Interviewer: The binder, a nanobody, covers a helix and neighbouring strands on the replication protein A 14 kDa subunit from Daphnia.

The target sequence is: MQYPVKSSIRVIGTMLLAREYDNKDVCIMGYPQEVASNGRQFLLKTTDQKNIQVVLSQPIGEHLDGMVQVRGKFDGQRIQAESYNLLLPELTGDFDDNTYNEAVKFLSK

The starting nanobody is: QVQLVESGGGLVQAGGSLRLSCAASGFTTPPLVVYWYRQAPGKEREWVAAINLDNGNTEYADSVKGRFTISRDNAKNTVYLQMNSLKPEDTAVYYCYVLSFFGYWGQGTQVTVSA

Folding the sequences together gives this model.
């Protein structure tokens, strides 16, 4: 059985920092940094080079090496994550951050 | 396995027309945005046109506005670039870029416009 995926708005770091998506369900790509010792938070370096804190309801069960996509509610400071997807390095080797950022901004128009 | 296949390039005389295709397959989430870029020899890759597949909005670079039209066929998962009134300056390799869950580049198709 497949449930409908909860709608989320694809964003980049600049869009969150402009405070236009407070209390919205968002989807954002980036590179995990500084994972907390309890595994329930990490700093996400976004594709447009902004730092966004991510908070998880369950500890990370895997090493976060590479790019992730995070879905959750942006509370105005941090993303309260409902889920994340770790993207394997062989799938992200050709990722073009700049083109991605421009495409995401265009999607909102 | 995601695949993007560009086609429709070739050699054409100035004033002529070509239609490029970007056929997408293997996507597990729907494509959301398609861009066309081009890169002429010795130049940086430049943006040409965009389509938002959700709402149908389009945008064009000034250099092609009025001559090129981006469109889609959702039944075939294909986006087109209709290029009319071609000029030698339009000579380039044309690439599609597709945003869905991830962003994907095609391998490109050569367009050559002779005087």
């Amino acid at each position: 059985m497949q449930y409908p995926v909860k709608s989320s708005i694809r964003v980049i770091g600049t869009m969150l920092l402009a405070r236009e998506y407070d209390n919205k369900d968002v989807c954002i790509m980036g590179y995990p940094q500084e994972v907390a010792s309890n595994g329930r938070q990490f700093l996400l370096k976004t594709t447009d080079q902004k730092n966004i804190q991510v908070v998880l309801s369950q500890p990370i069960g895997e090493h976060l090496d590479g790019m992730v996509q995070v879905r959750g509610k942006f509370d105005g400071q941090r993303i309260q994550a409902e889920s994340y997807n770790l993207l394997l390095p062989e799938l992200t080797g050709d990722f073009d951050d700049n083109t991605y950022n421009e495409a995401v901004k265009f999607l909102s128009k | 396995q995601v695949q993007l296949v560009e086609s429709g390039g070739g050699l054409v005389q100035a004033g002529g027309s070509l239609r490029l295709s970007c056929a997408a397959s293997g996507f597990t989430t729907p494509p959301l945005v398609v861009y066309w870029y081009r890169q002429a020899p010795g130049k940086e890759r430049e943006w040409v046109a965009a389509i938002n597949l959700d709402n149908g909005n389009t945008e064009y670079a000034d250099s092609v506005k009025g001559r090129f039209t981006i469109s889609r066929d959702n039944a075939k998962n294909t986006v087109y670039l209709q290029m009319n009134s071609l000029k030698p300056e339009d000579t380039a390799v044309y690439y599609c870029y597709v945003l869905s869950f991830f962003g994907y580049w095609g391998q490109g198709t050569q367009v050559t416009v002779s005087a």

What sits where?

Designer: Numbering runs sequentially along each chain, without an antibody scheme. CDR1 (including positions 32–35) and CDR2 (50–59) face the target's helix around Phe106. CDR3 (97–103) reaches from that helix to the strands around Leu87. Every structure and outcome here is computed, not measured.

Interviewer: Take N52P/S100N. The binder's Asn52 touches target Phe106 and hydrogen-bonds to the Leu107 backbone, while Ser100 grazes target Arg10. Does this mutant weaken or strengthen the association?

Designer: It is predicted to weaken it, and no reliable pose emerges. Proline may distort CDR2, but either mutation could be responsible. The starting sequence remains the working design.

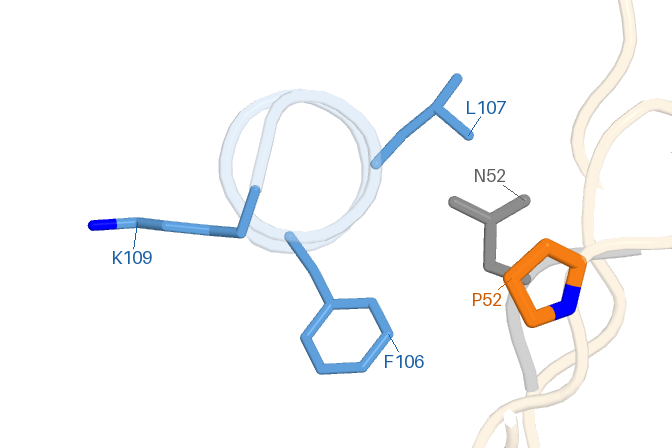
N52P near target Phe106, Leu107 and Lys109, with the old side chain gray, the new one orange and target residues blue. Dashes in these pictures mark polar contacts in a single prediction; the discussion ignores those that don't recur across predictions.

Interviewer: Leu32 rests on target Leu107, and Asn57 bonds to the target's Lys109 backbone. With L32E/N57R, should we expect improvement?

Designer: No, expect no meaningful change, so neither is kept. Glu32 forms salt bridges with target Lys6 and Arg10, and Arg57 bonds to the Phe106 backbone. The binder's Asn55 loses its bond to Lys109, so gains and losses may cancel.

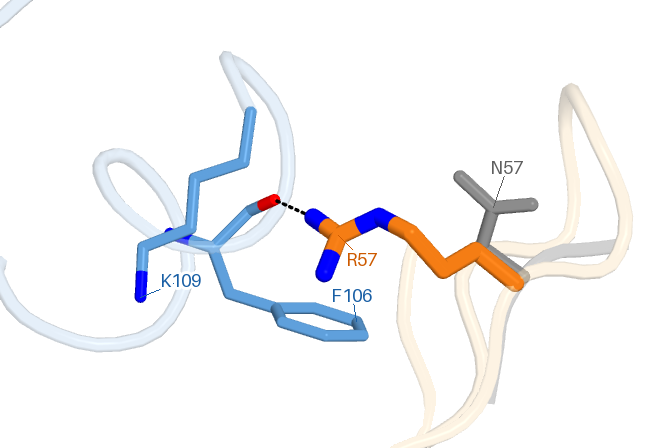
N57R beside target Phe106 and Lys109.

Interviewer: Does Y35Q/N57H improve complementarity? Tyr35 lies against target Glu102, Ala103 and Phe106, bonding to the backbone of the first two. Asn57 has its Lys109 bond.

Designer: Yes, predicted binding improves, and this becomes the working design. Gln35 keeps only a contact with Ala103, while His57 settles against Phe106. Ring against ring is a plausible benefit, though the mutations' effects cannot be separated.

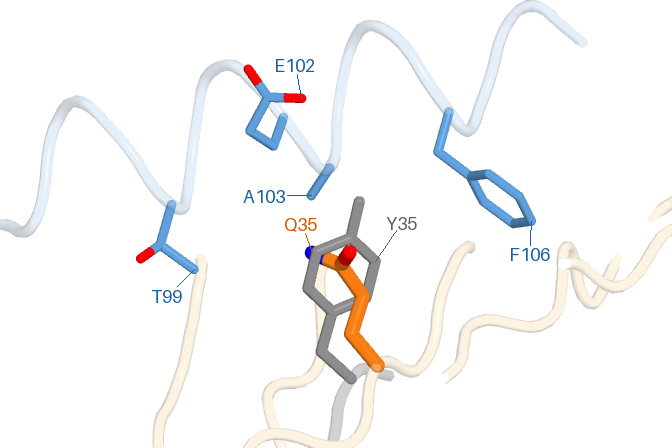
Y35Q near target Thr99, Glu102, Ala103 and Phe106.

Interviewer: Tyr97 touches target Thr99 and Ala103. Phe101 touches target Gln69, and its backbone bonds to Arg10. Does Y97W/F101Y weaken or strengthen binding?

Designer: It weakens it in the prediction, so we drop it. Trp97 adds target Tyr100, and Tyr101 bonds to Asn85. However, binder Leu99 and Trp105 lose their links to Val104 and Asp96, respectively. The bigger side chains may displace their neighbours.

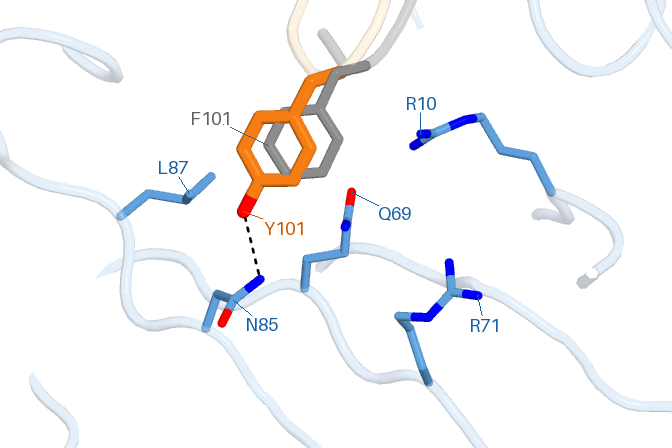
F101Y among target Arg10, Gln69, Asn85 and Leu87.

Interviewer: Glu59 touches target Phe106 and forms a salt bridge with Lys109, while Tyr97 covers Thr99 and Ala103. Should we expect E59Q/Y97N to help?

Designer: No, expect a steep decline, with no trustworthy pose. The mutant is discarded. Removing both a charge partner and a broad ring probably takes away too much support.

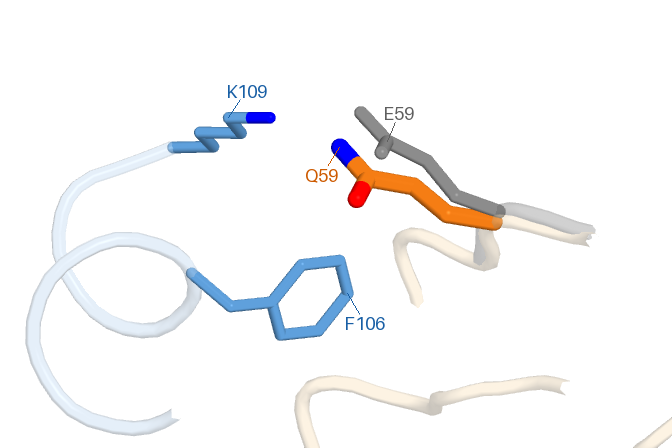
E59Q near target Phe106 and Lys109, with the mutant laid onto the earlier design's pose.

Interviewer: Ser100 only brushes target Arg10, and Gly103 has no consistent contact. Does S100A/G103Y improve the fit?

Designer: Yes, modelled binding improves, and both are carried forward. Ala100 still hardly reaches Arg10, but Tyr103 lies against target Asp94 and Phe95 and hydrogen-bonds to both. Binder Trp105 also gains Asp94. Engaging this target loop seems to outweigh some packing lost by Phe101 and Phe102.

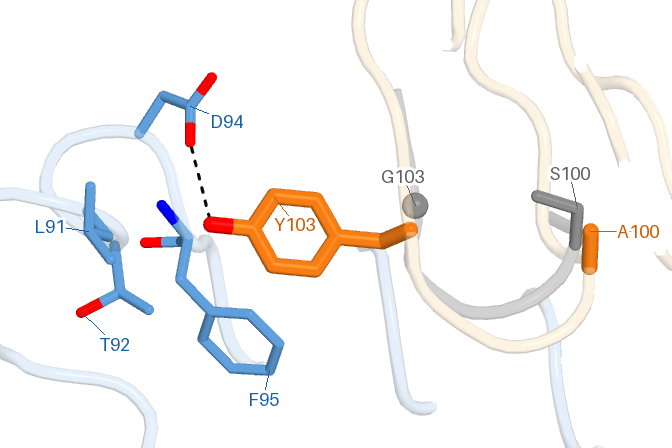
G103Y/S100A, with target Leu91, Thr92, Asp94 and Phe95.

Interviewer: What does F102P/Y103L do to the association? Phe102 sits on target Leu87, and Tyr103 holds Asp94 and Phe95.

Designer: It is predicted to weaken it greatly, with no dependable pose, so the working design stands. Proline may bend CDR3, and leucine cannot make tyrosine's side-chain hydrogen bonds.

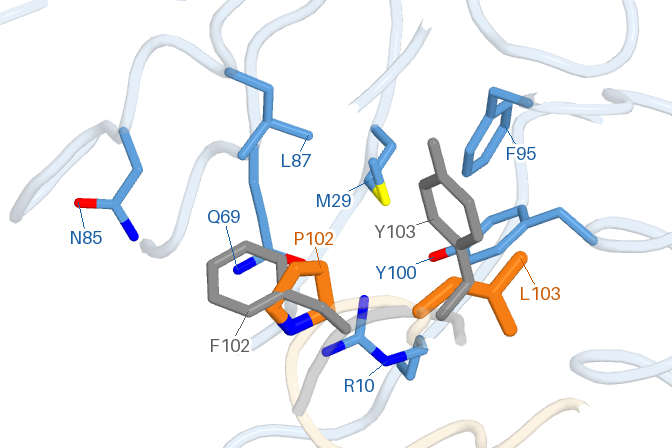
F102P/Y103L near target Met29, Leu87, Phe95 and Tyr100.

Interviewer: Val33 touches target Phe106 and Leu107. Gln35 touches Ala103 and now bonds to the Thr99 backbone. Would you expect V33A/Q35Y to be better?

Designer: Yes, improvement is expected, and we keep both. The restored Tyr35 bonds to the Ala103 backbone and regains Phe106, which Ala33 also touches. Binder Ala100 gains a backbone bond to Arg10. A smaller residue 33 may let the ring seat better. Tyrosine's return also suggests that His57 drove the earlier gain.

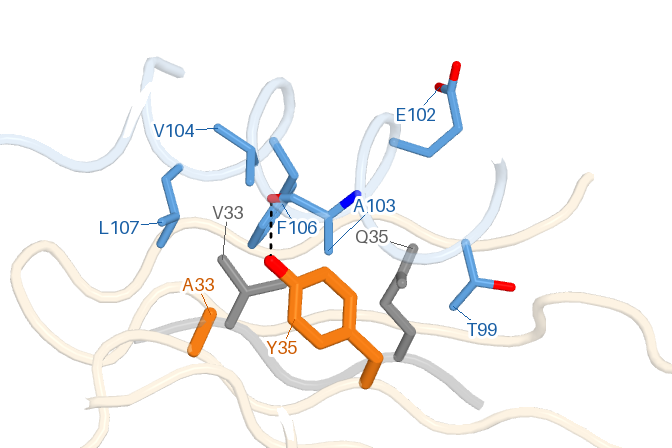
V33A/Q35Y along target Ala103, Phe106 and Leu107.

Interviewer: Phe101 now leans on target Arg71, with backbone bonds to Arg10 and Gln69. Phe102 covers Gln69, Asn85 and Leu87. Does F101R/F102W improve complementarity?

Designer: No, predicted binding worsens, and it is set aside. Trp102 keeps the same partners and Arg101 keeps the backbone bonds. But Arg101 puts a positive charge near Arg71, so repulsion is a likely cost.

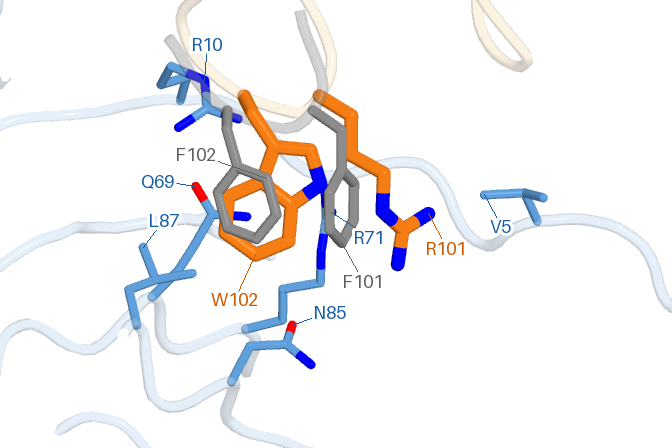
F101R/F102W near target Arg10, Gln69, Arg71 and Leu87.

Interviewer: F101G/Y103G removes the ring on target Arg71 and the ring against Met29, Asp94 and Phe95. Weaker or stronger?

Designer: Much weaker, by prediction, so neither stays. Gly101 retains just the backbone bond to Arg10, and Gly103 merely skims target Phe95 and Tyr100. The glycines give up packing and probably loosen CDR3.

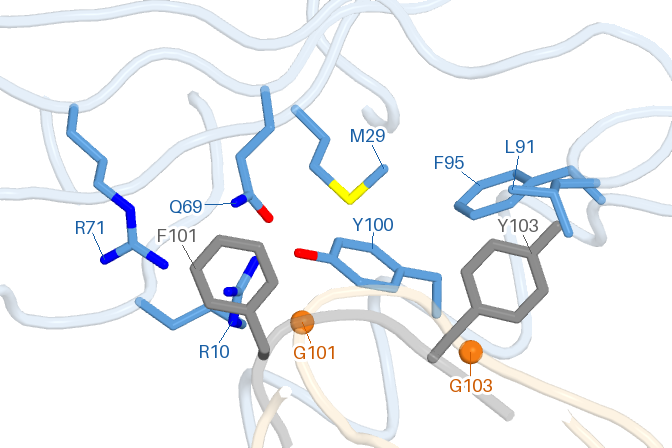
F101G/Y103G near target Arg10, Met29, Arg71 and Phe95.

Interviewer: Tyr97 rests on target Thr99, and Phe102 spans Gln69, Asn85 and Leu87. Should Y97S/F102V improve the binder?

Designer: No, expect a large decline, and we leave it behind. Ser97 makes no lasting contact, and Val102 reaches only Leu87. These side chains appear too short to cover the same surface.

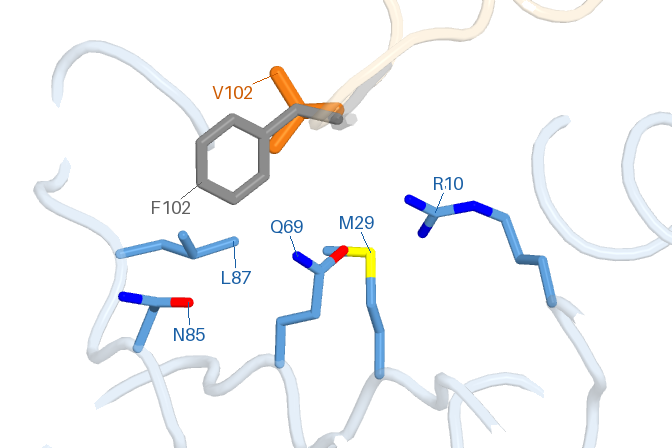
F102V near target Gln69, Asn85 and Leu87.

Interviewer: Leu32 touches target Leu107, while Val34 has no regular target contact. Does L32E/V34A give a better fit?

Designer: Yes, computed binding improves, making this the working design. Glu32 keeps Leu107 and forms a salt bridge with Arg10, a plausible source of the gain. Yet L32E with N57R made no difference earlier, so context may matter. Ala34 stays off the target, and contacts cannot explain its share.

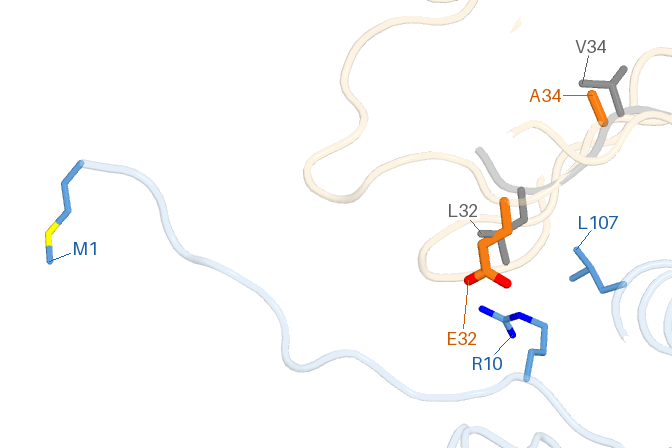
L32E/V34A, with target Met1, Arg10 and Leu107.

Interviewer: Phe102 covers target Gln69, Asn85 and Leu87. Tyr103 touches Met29 and Phe95 and bonds to Asp94. Does F102L/Y103L weaken or strengthen binding?

Designer: The model has it weakening sharply, so it is dropped. Leu102 shifts to target Met29 and Leu91, and Leu103 to Thr99 and Tyr100. Both abandon the rings' sites, suggesting that hydrophobicity alone is not enough.

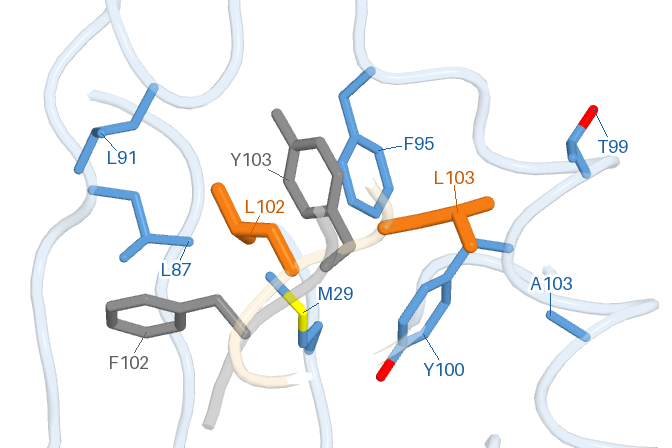
F102L/Y103L among target Met29, Leu91, Thr99 and Tyr100.

Interviewer: Should we expect a gain from F101Y/Y103H? Phe101 lies on target Arg71 and Asn85, and Tyr103 on Met29, Asp94 and Phe95.

Designer: No, expect a marked decline, and the working design is unchanged. Tyr101 bonds to Asn85 but no longer lies against Arg71. His103 keeps only Phe95, probably because it lacks tyrosine's reach.

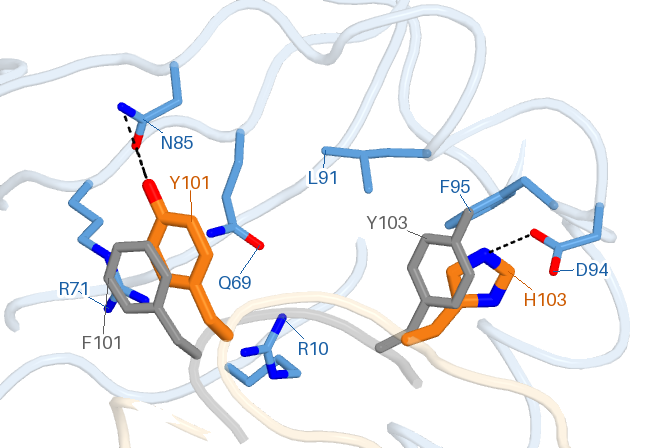
F101Y/Y103H near target Arg71, Asn85, Asp94 and Phe95.

Interviewer: Tyr35 bonds to the target's Ala103 backbone and touches Phe106, as Ala50 also does. Does Y35M/A50L improve complementarity?

Designer: No, predicted binding is far worse, so it goes no further. Met35 touches only Ala103. Leu50 still meets Phe106, but binder Ala33 loses it and Glu59 loses its salt bridge. Since glutamine was tolerated at 35, crowding at 50 is a reasonable suspect.

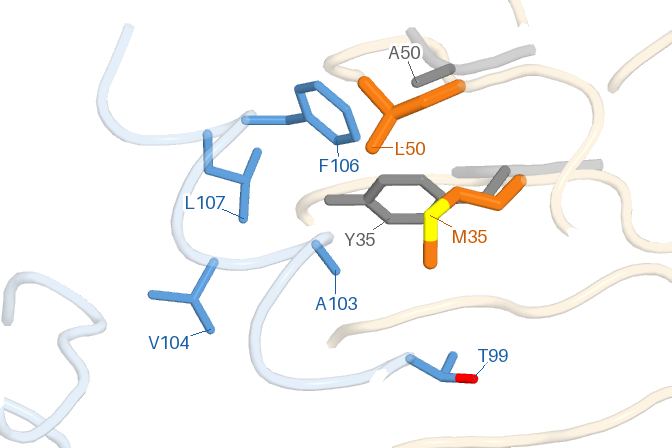
Y35M/A50L beside target Ala103, Phe106 and Leu107.

Interviewer: Ala50 and Asn52 both touch target Phe106. Does A50Y/N52Y weaken or strengthen the association?

Designer: It is predicted to weaken it substantially, and is not kept. The tyrosines bond to the backbone of Phe106 and Leu107, but binder Ala33 and His57 lose Phe106, and Glu32 loses Leu107. The added bulk seems to push the helix from its other partners.

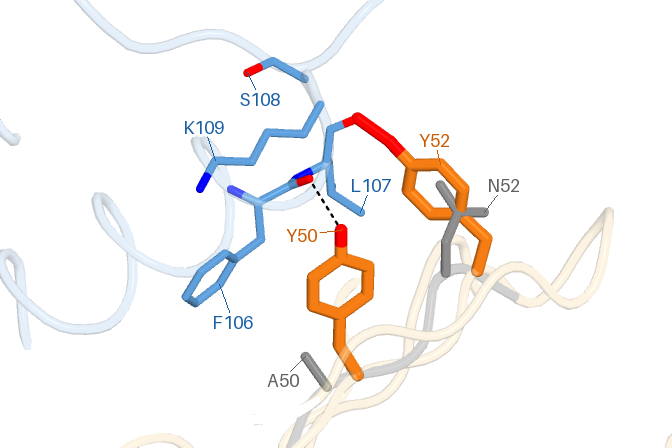
A50Y/N52Y beside target Phe106, Leu107 and Lys109.

Interviewer: Glu59 pairs with target Lys109. Phe101 covers Arg71 and Asn85, with backbone bonds to Arg10 and Gln69. Should E59L/F101L help?

Designer: No, expect a severe decline, so we discard it. Leu59 touches Phe106 but cannot form the salt bridge, and Leu101 keeps only the Gln69 bond. Binder Tyr103 also loses Asp94, suggesting a wider shift in CDR3.

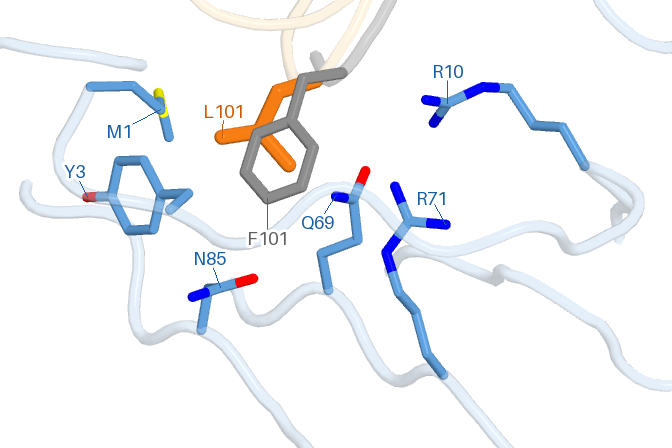
F101L near target Arg10, Gln69, Arg71 and Asn85.

Interviewer: Which design comes out best overall?

Designer: The one carrying L32E/V33A/V34A/N57H/S100A/G103Y. It is predicted to bind far better than the start, with a confidently modelled interface.

Its sequence is: QVQLVESGGGLVQAGGSLRLSCAASGFTTPPEAAYWYRQAPGKEREWVAAINLDNGHTEYADSVKGRFTISRDNAKNTVYLQMNSLKPEDTAVYYCYVLAFFYYWGQGTQVTVSA

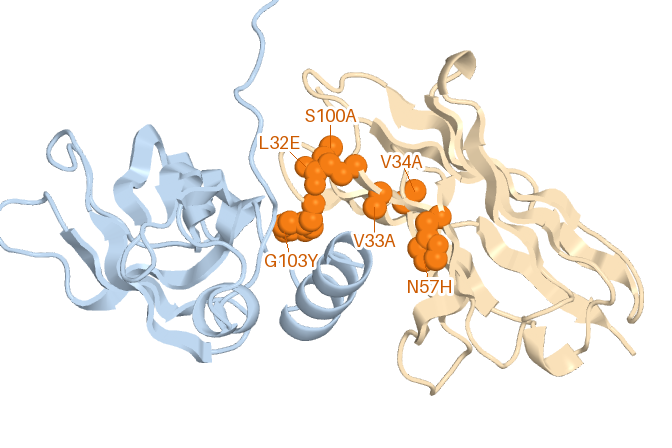
The final complex, with the target pale blue, the binder pale orange and side chains that differ from the start as orange spheres.

Interviewer: What does this target want from a binder?

Designer: The mutations came in pairs, so individual preferences are inferences. The predictions favor surrounding target Phe106 with small residues at binder positions 33 and 50, asparagine at 52, and the rings of Tyr35 and His57. They favor glutamates at 32 and 59, facing target Arg10 and Lys109.

In CDR3 they favor aromatic rings: Tyr97 on target Thr99, Phe101 on Arg71, Phe102 across Gln69, Asn85 and Leu87, and Tyr103 reaching Met29, Asp94 and Phe95. They count against shrinking those rings, placing positive charge beside Arg71, adding bulk at 50 and 52, and putting proline at 52 or 102.